# An antibody Fv against a CdiI immunity protein

A tryptophan sits beside a phenylalanine in a loop of the target, a CdiI immunity protein domain-containing protein from Oxalobacteraceae. Acidic residues dot this loop and the nearby helices.

Target sequence: MNDLPEPIKSILRDYCHVEWFEINELADDVRSGNRKFDVVALKEQFESMISEENDITQLVNSLTFNEFVSMDEVRSWLREIYSVVFPK

Starting Fv: VH: QVQLKESGPDLVQPSQTLSLTCTVSGFSLTNYAVHWVRQPPGKGLEWVGTLLLDGRAKYNSALKSRLSISRDTSKNQVFLKLSSLETEDTAMYYCTRWKYNLFPLKSKDYWGQGTSVTVSS VL: DIQMTQTTSSLSASLGDRVTFSCRASQDIRLFQNWYQQKPDGTVKLLIFYANRLLSGVPSRFSGSGSGTDYSLTIANLEQEDFATYFCQQFGRGLFTFGSGTKLEIK

Folding the sequences together gives this model.
């Protein structure tokens, strides 16, 4: 995977940046039905990234300014976000 | 090697504008957010605002109408301007760099030594 | 805006004691809560990130807990260096909010 699809690319850059954490705002936007982005597509894209077999560590680091050293760290982090943003 | 240092006047008058500078070293302002936090004498910490990596700022809603945070990346400086000063703006002012993420636990904070500002007639 | 309430302004304790600090948010903050220590010389330091995660270099006698609106910091086996003021903070709801602090004093 050489680039990420929308909306997840913009969501990672804008809500999941290491320095300003807007994850609770994202969770609120998802729950309220705010139409800033396609929630169903976003959920599926998070699930796809968690299952991603290719090493996208540097791609994720460049978008979020994290310093992950492996896909295992990236997946663990994505699962934490997923559990906050998408209940159930 | 990460350092932040606050500078500015220590005594200002009501209705004037406070101008503070945070000079940073050991990191780039385009890679890390910088926060301003203040502490009135004998009171708790209060978040003032945050300068984001792209140069936009977030402000405490109570101060937003009087507050401006900006930067000069070439000089490694972050600026705080607080207009229409009141005696209640008397505080120690800190600039900080926080590095959090949700997981793993790699967070670390860096604080300046603070600069004391007294607003008095 | 979210308010963070630390009802107790000061606590007294002796070396070796166990103390607990309380903090309440005005709404659910989903574990986006930190604890800070301010020493008498004014030095501020993050201790607990995301409710219960200790930062590197923080002694294991410190622990954080809580969920929803209610959060706690516990220090077991108090040492001389632990007598300080402790602030809770929320993050991740678009803004940052500190509590008013609880000062831990030697008895």
């Amino acid at each position: 995977m050489n680039d990420l699809p929308e909306p997840i690319k913009s969501i990672l850059r804008d809500y999941c940046h290491v320095e300003w954490f807007e994850i609770n705002e994202l969770a609120d936007d998802v729950r309220s039905g705010n139409r800033k982005f396609d929630v169903v597509a976003l959920k599926e894209q998070f699930e796809s990234m968690i299952s991603e077999e290719n090493d996208i560590t540097q791609l994720v680091n460049s978008l979020t300014f994290n310093e992950f050293v492996s896909m295992d760290e990236v997946r663990s982090w994505l699962r934490e976000i997923y559990s906050v943003v998408f209940p159930k | 090697q990460v350092q932040l240092k606050e500078s500015g006047p220590d005594l200002v008058q009501p209705s004037q504008t406070l101008s503070l500078t945070c000079t940073v070293s050991g990191f780039s302002l385009t890679n890390y957010a910088v926060h301003w936090v203040r502490q009135p004498p004998g009171k708790g910490l209060e978040w003032v605002g945050t300068l984001l990596l792209d140069g936009r700022a977030k402000y405490n809603s109570a101060l937003k109408s009087r507050l401006s945070i900006s930067r000069d990346t070439s000089k490694n400086q972050v600026f705080l301007k607080l207009s229409s000063l009141e005696t209640e703006d008397t505080a120690m002012y800190y600039c900080t760099r926080w590095k959090y993420n949700l997981f793993p636990l790699k967070s670390k904070d860096y604080w300046g030594q603070g600069t004391s500002v007294t607003v008095s007639s | 805006d979210i308010q963070m309430t630390q009802t107790t302004s000061s606590l007294s304790a002796s070396l070796g004691d166990r103390v607990t600090f309380s903090c309440r948010a005005s709404q659910d903050i989903r574990l986006f809560q930190n604890w800070y220590q301010q020493k008498p010389d004014g030095t501020v330091k993050l201790l607990i990130f995301y409710a219960n995660r200790l930062l590197s270099g923080v002694p294991s006698r410190f622990s954080g807990s809580g969920s929803g609106t209610d959060y706690s910091l516990t220090i077991a086996n108090l040492e001389q260096e632990d007598f300080a003021t402790y602030f809770c903070q929320q993050f991740g709801r678009g803004l940052f909010t500190f509590g008013s602090g609880t000062k831990l004093e030697i008895k």

HC and LC mark the binder's heavy and light chains, each numbered sequentially. Every design mutates the parent sequence, the best so far, and is compared with it. All structures and binding outcomes here are computed, not measured.

## Design 1: HC Y32->L and HC L102->Y

HC Y32 (CDR-H1) rests on target E19, and HC L102 (CDR-H3) on target F21 and E80. What happens when they trade side chains?

Prediction: The modelled interface is about as good, and the parent sequence stays. HC L32 only grazes target E19, while HC Y102 meets target W77 and hydrogen-bonds to E80. The mutations may offset each other or both matter little.

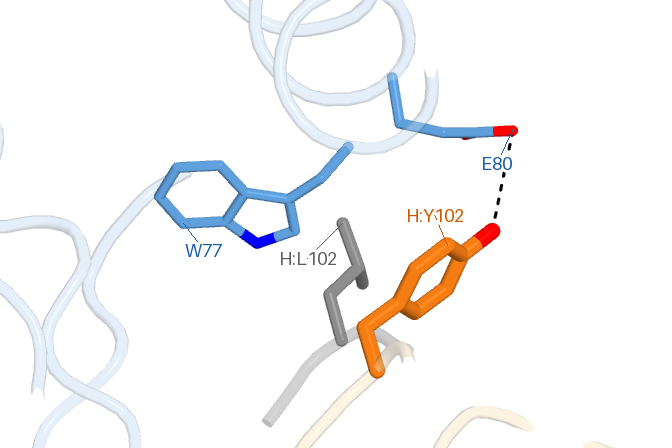
HC L102->Y near target W77 and E80, with the old binder overlaid on the new pose (old side chain gray, new orange, target blue). Dashes in these pictures mark polar contacts in a single prediction; some don't hold up in repeat predictions, and the text doesn't count them.

## Design 2: HC K99->L

HC K99 (CDR-H3) forms a salt bridge with target E67. What does removing its charge do?

Prediction: Modelled binding hardly changes, so the lysine stays. Leucine brushes target V18 and E19, and HC F103 gains contact with target W77. The salt bridge appears dispensable.

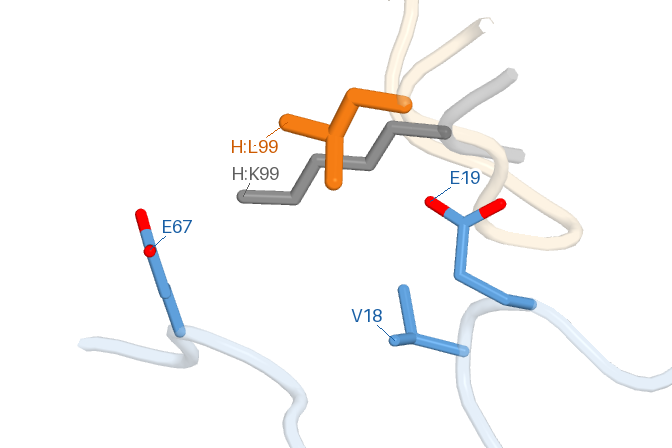
HC K99->L with target V18, E19 and E67.

## Design 3: HC L53->H

HC L53 (CDR-H2) lies against target H17, E19 and F65. How does a polar ring fare here?

Prediction: The modelled interaction gets much stronger, and this becomes the parent sequence. Histidine packs against target H17. New backbone hydrogen bonds link HC N31 to target H17, HC A33 to target E19, and LC G92 to target I23. The gain may come from better seating of the surrounding loops.

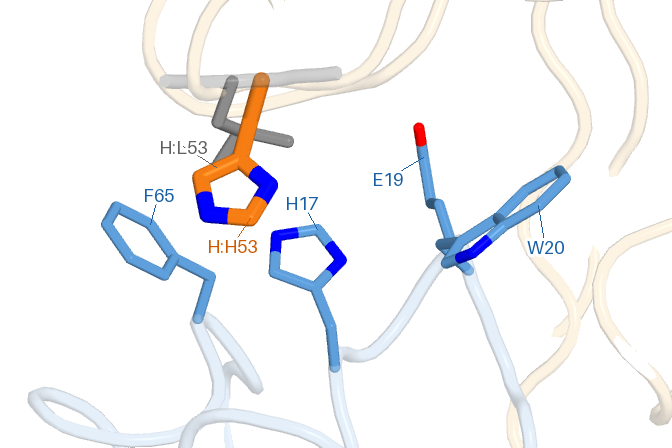
HC L53->H with target H17, E19, W20 and F65.

## Design 4: HC L102->I

HC L102 contacts target F21 and E80. Does moving its branch point matter?

Prediction: The mutation is predicted to strengthen binding and is carried forward. Isoleucine touches target W20, W77 and E80, while LC Y50 gains target W20 and HC F103 gains target F68. Its shape probably fits the tryptophans better.

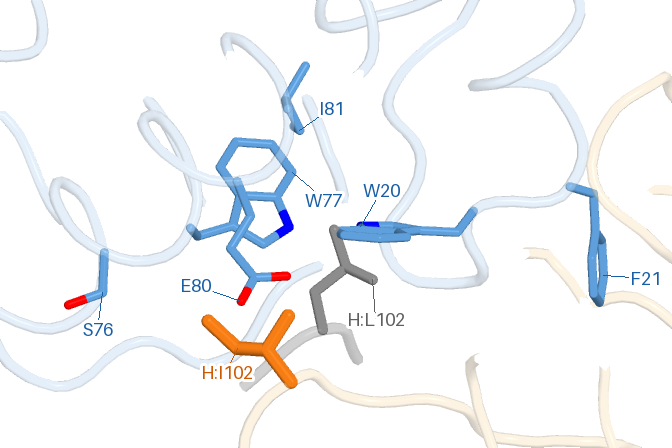
HC L102->I with target W20, F21, W77 and E80.

## Design 5: LC R93->Y

LC R93 (CDR-L3) bridges to target D28, leans on N24 and bonds backbone to backbone with F21. What does tyrosine do here?

Prediction: The modelled interface deteriorates, and arginine stays. Tyrosine contacts target N24 and E25 and hydrogen-bonds to D28, but backbone bonds to target F21 and, from LC G92, to E25 disappear. A neutral hydroxyl seems a poor substitute for the charge.

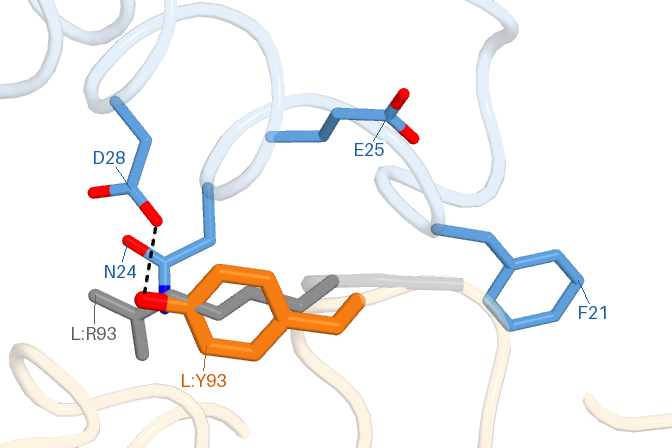
LC R93->Y with target F21, N24, E25 and D28.

## Design 6: LC R30->N

LC R30 (CDR-L1) hydrogen-bonds to target N24 and pairs with D28, but lies near the like-charged target R31. How does a short, neutral residue compare?

Prediction: It is expected to hurt greatly and is dropped. Asparagine only skims target N24 and V84, and backbone bonds from LC I29 and G92 to target N24 vanish. The lost bonds likely outweigh any relief from repulsion.

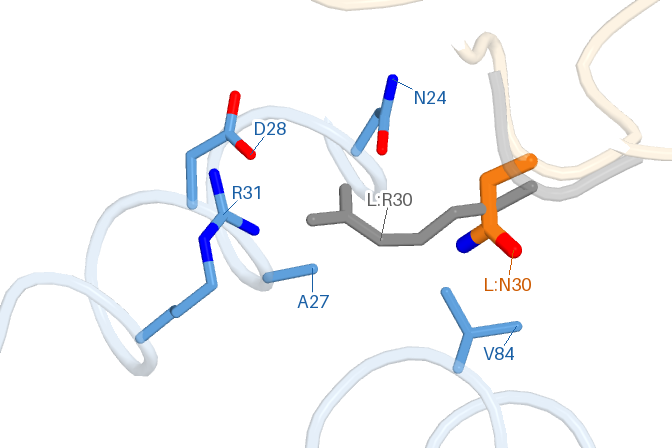
LC R30->N with target N24, D28, R31 and V84.

## Design 7: LC F96->Y

LC F96 (CDR-L3) packs against target F21. What does an added hydroxyl change?

Prediction: The modelled interaction gets weaker, so phenylalanine stays. Tyrosine still touches target F21, and HC K58 joins it, but HC A33 and H35 lose that ring. The hydroxyl may disturb the pocket around it.

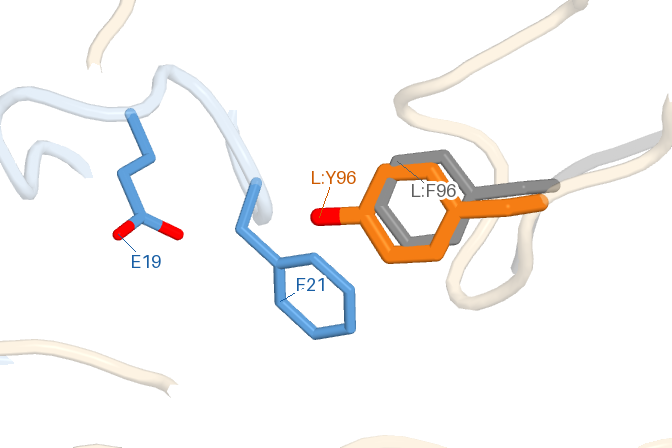
LC F96->Y with target E19 and F21.

## Design 8: HC I102->E

HC I102 sits against target W20, W77 and E80. What follows from making it acidic?

Prediction: The mutation is predicted to weaken binding sharply and is discarded. No reliable pose emerges. A carboxylate is plausibly unwelcome between tryptophans and next to a glutamate.

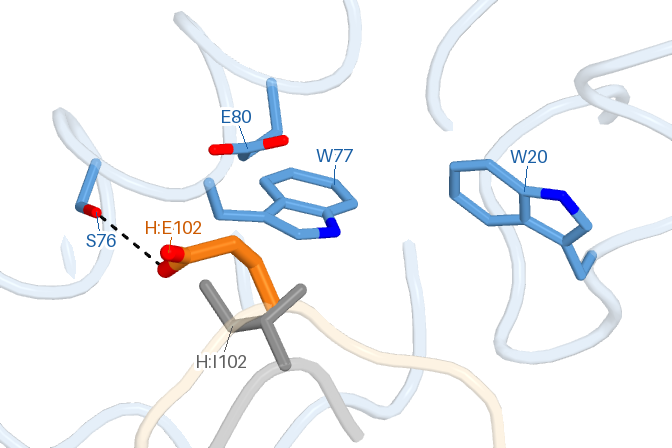
HC I102->E with target W20, S76, W77 and E80.

## Design 9: LC R30->H and LC R53->T

LC R30 engages target N24 and D28, while LC R53 (CDR-L2) pairs with target E80. What happens when both are replaced?

Prediction: The modelled interface deteriorates badly, and both arginines stay. The pose is too uncertain to read. Lost charge pairing is a plausible cause, though the mutations cannot be judged separately.

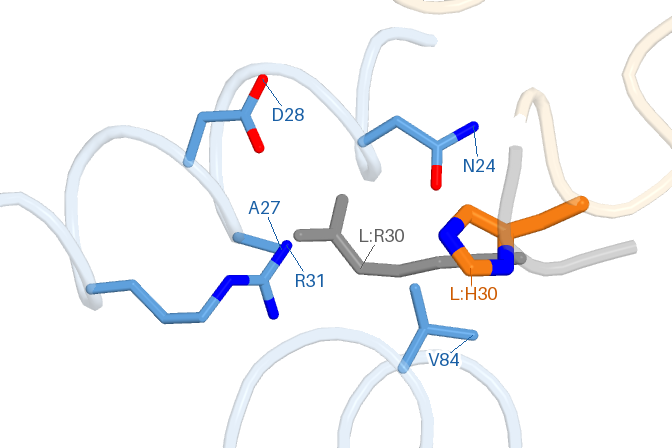
LC R30->H with target N24, D28 and R31.

## Design 10: HC N31->K and HC Y100->F

HC N31 (CDR-H1) touches target F65 and bonds through its backbone to H17. HC Y100 (CDR-H3) lies on target F21. What comes of adding a charge and removing a hydroxyl?

Prediction: The pair is expected to help, and both enter the parent sequence. Lysine keeps the old contacts, and phenylalanine adds target E19. Extra positive charge or a less polar ring could be responsible, but neither is tested alone.

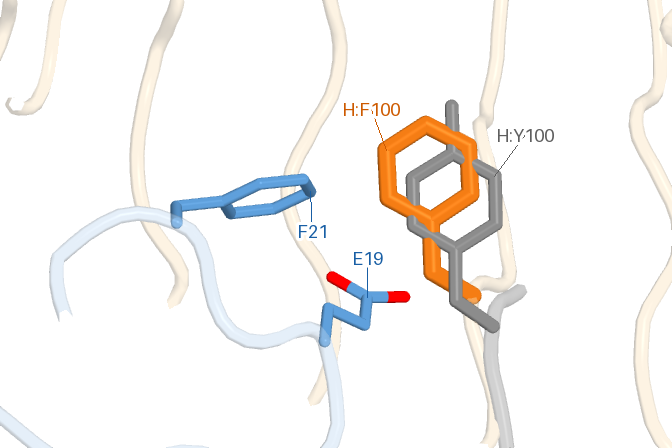
HC Y100->F with target E19 and F21.

## Design 11: LC R30->N

LC R30 now packs against target R31 while bonding to N24 and D28. How does asparagine fare in this parent sequence?

Prediction: Modelled binding again gets far weaker, and arginine stays. Asparagine keeps a hydrogen bond to target N24, and HC K31 gains a bridge to target E67. That points to the missing D28 salt bridge as the likely cost.

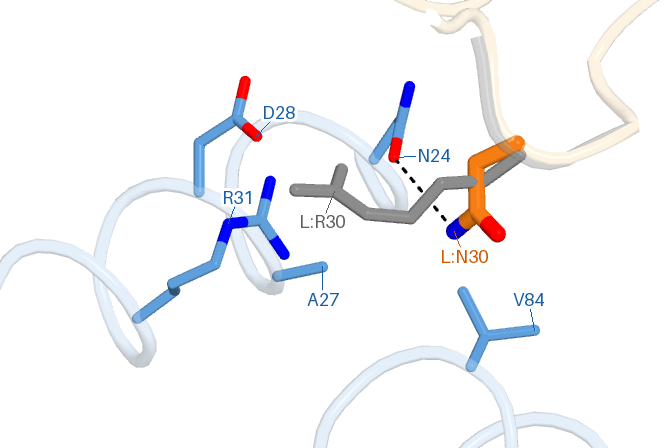
LC R30->N with target N24, D28 and R31.

## Design 12: HC Y32->N

HC Y32 covers target V18 and E19. What does a small amide do instead?

Prediction: The modelled interaction is essentially unchanged, and the parent sequence stands. Asparagine makes only faint contact with target E19. Together with design 1, this suggests the ring contributes little.

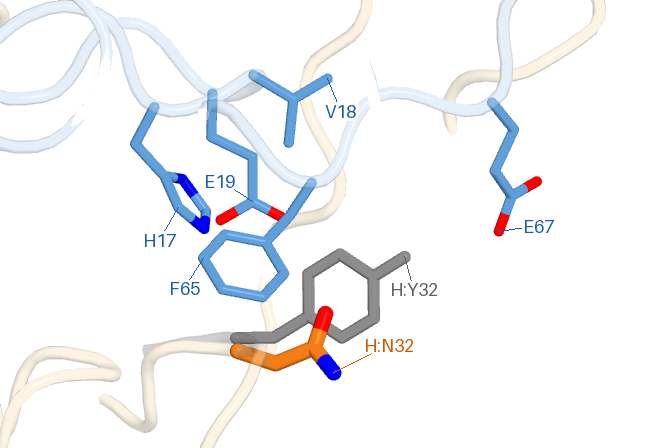
HC Y32->N with target V18 and E19.

## Design 13: HC P104->L and LC R93->Y

HC P104 (CDR-H3) has no consistent target contact, while LC R93 engages target F21, N24 and D28. How do these mutations combine?

Prediction: They are expected to hurt severely, and neither is kept. Leucine reaches target F68, and tyrosine hydrogen-bonds to D28. HC H35 moves from target F21 to W20, and HC R56 loses its bridge to target E22. Tyrosine is already unfavorable alone in design 5, and losing proline's rigidity may add to that.

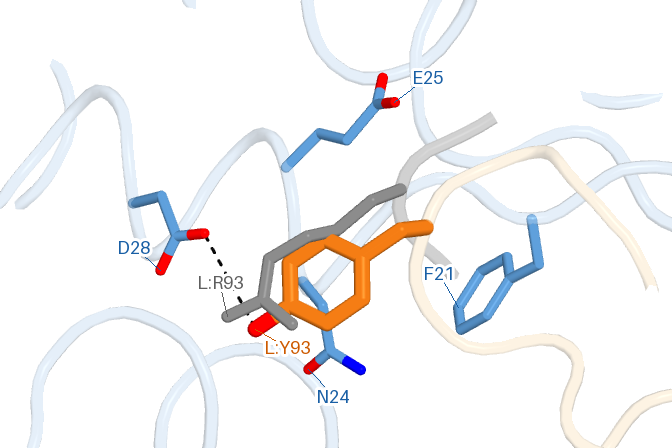
LC R93->Y with target F21, N24, E25 and D28.

## Design 14: HC F103->Q and LC G92->A

HC F103 (CDR-H3) rests on target F68 and E73. LC G92 (CDR-L3) hydrogen-bonds to the backbone of target I23, N24 and E25. What do an amide and an added methyl do?

Prediction: The modelled interaction gets much weaker, so both are dropped. Each new residue only grazes the target, and the glycine's backbone bonds are gone. Lost aromatic packing, crowding by the methyl, or both may be responsible.

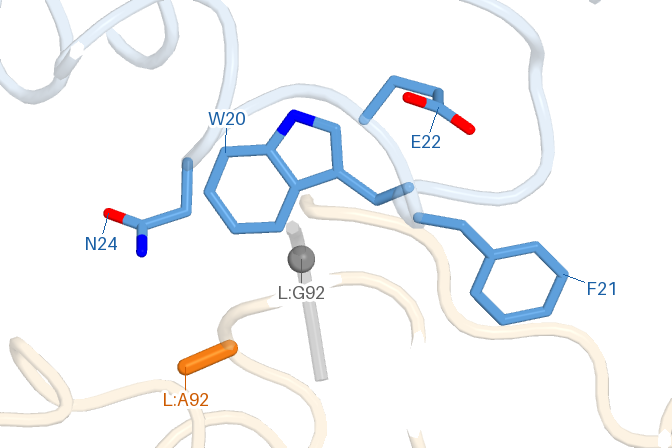
LC G92->A with target W20, F21, E22 and N24.

## Design 15: LC G92->A and LC G94->P

LC G92 binds the backbone of target I23 through E25, and LC G94, also in CDR-L3, that of target F21. What happens when the loop stiffens?

Prediction: The pair is predicted to weaken binding greatly and is not kept. The pose shifts: alanine retains a backbone bond to target N24, proline makes no lasting contact, and HC A33 and H35 lose target F21. Proline lacks a backbone NH and alanine adds bulk, so either could spoil the pairing.

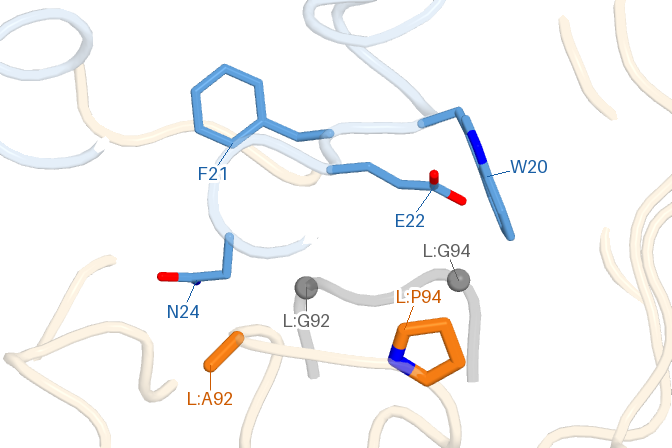
LC G92->A and LC G94->P with target W20, F21, E22 and N24.

## The best design

Design 10 is the overall best, carrying HC N31->K, L53->H, Y100->F and L102->I. Its interface is confidently modelled, and its predicted binding is much stronger than the starting Fv's.

Final Fv: VH: QVQLKESGPDLVQPSQTLSLTCTVSGFSLTKYAVHWVRQPPGKGLEWVGTLLHDGRAKYNSALKSRLSISRDTSKNQVFLKLSSLETEDTAMYYCTRWKFNIFPLKSKDYWGQGTSVTVSS VL: DIQMTQTTSSLSASLGDRVTFSCRASQDIRLFQNWYQQKPDGTVKLLIFYANRLLSGVPSRFSGSGSGTDYSLTIANLEQEDFATYFCQQFGRGLFTFGSGTKLEIK

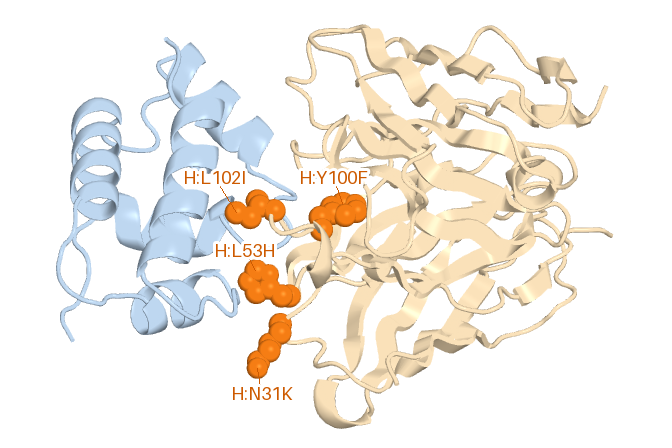
The final complex, with the target pale blue, the binder pale orange and the mutated side chains as orange spheres.

## What this target wants

The predictions favor aromatic and nonpolar packing around the target's rings: LC F96 and HC F100 at target F21, and HC I102 against target W20 and W77. Histidine is preferred to leucine at HC 53, beside target H17.

They also favor arginines at LC 30 and 93, paired with target D28. The best model keeps LC R53 at target E80, HC F103 at target F68, and glycines at LC 92 and 94 along the target backbone, though these are only changed in pairs. HC 32 and 99 appear tolerant.

The predictions argue against an acid at HC 102, a hydroxyl on LC F96, neutral replacements for the arginines at target D28, and stiffening CDR-L3.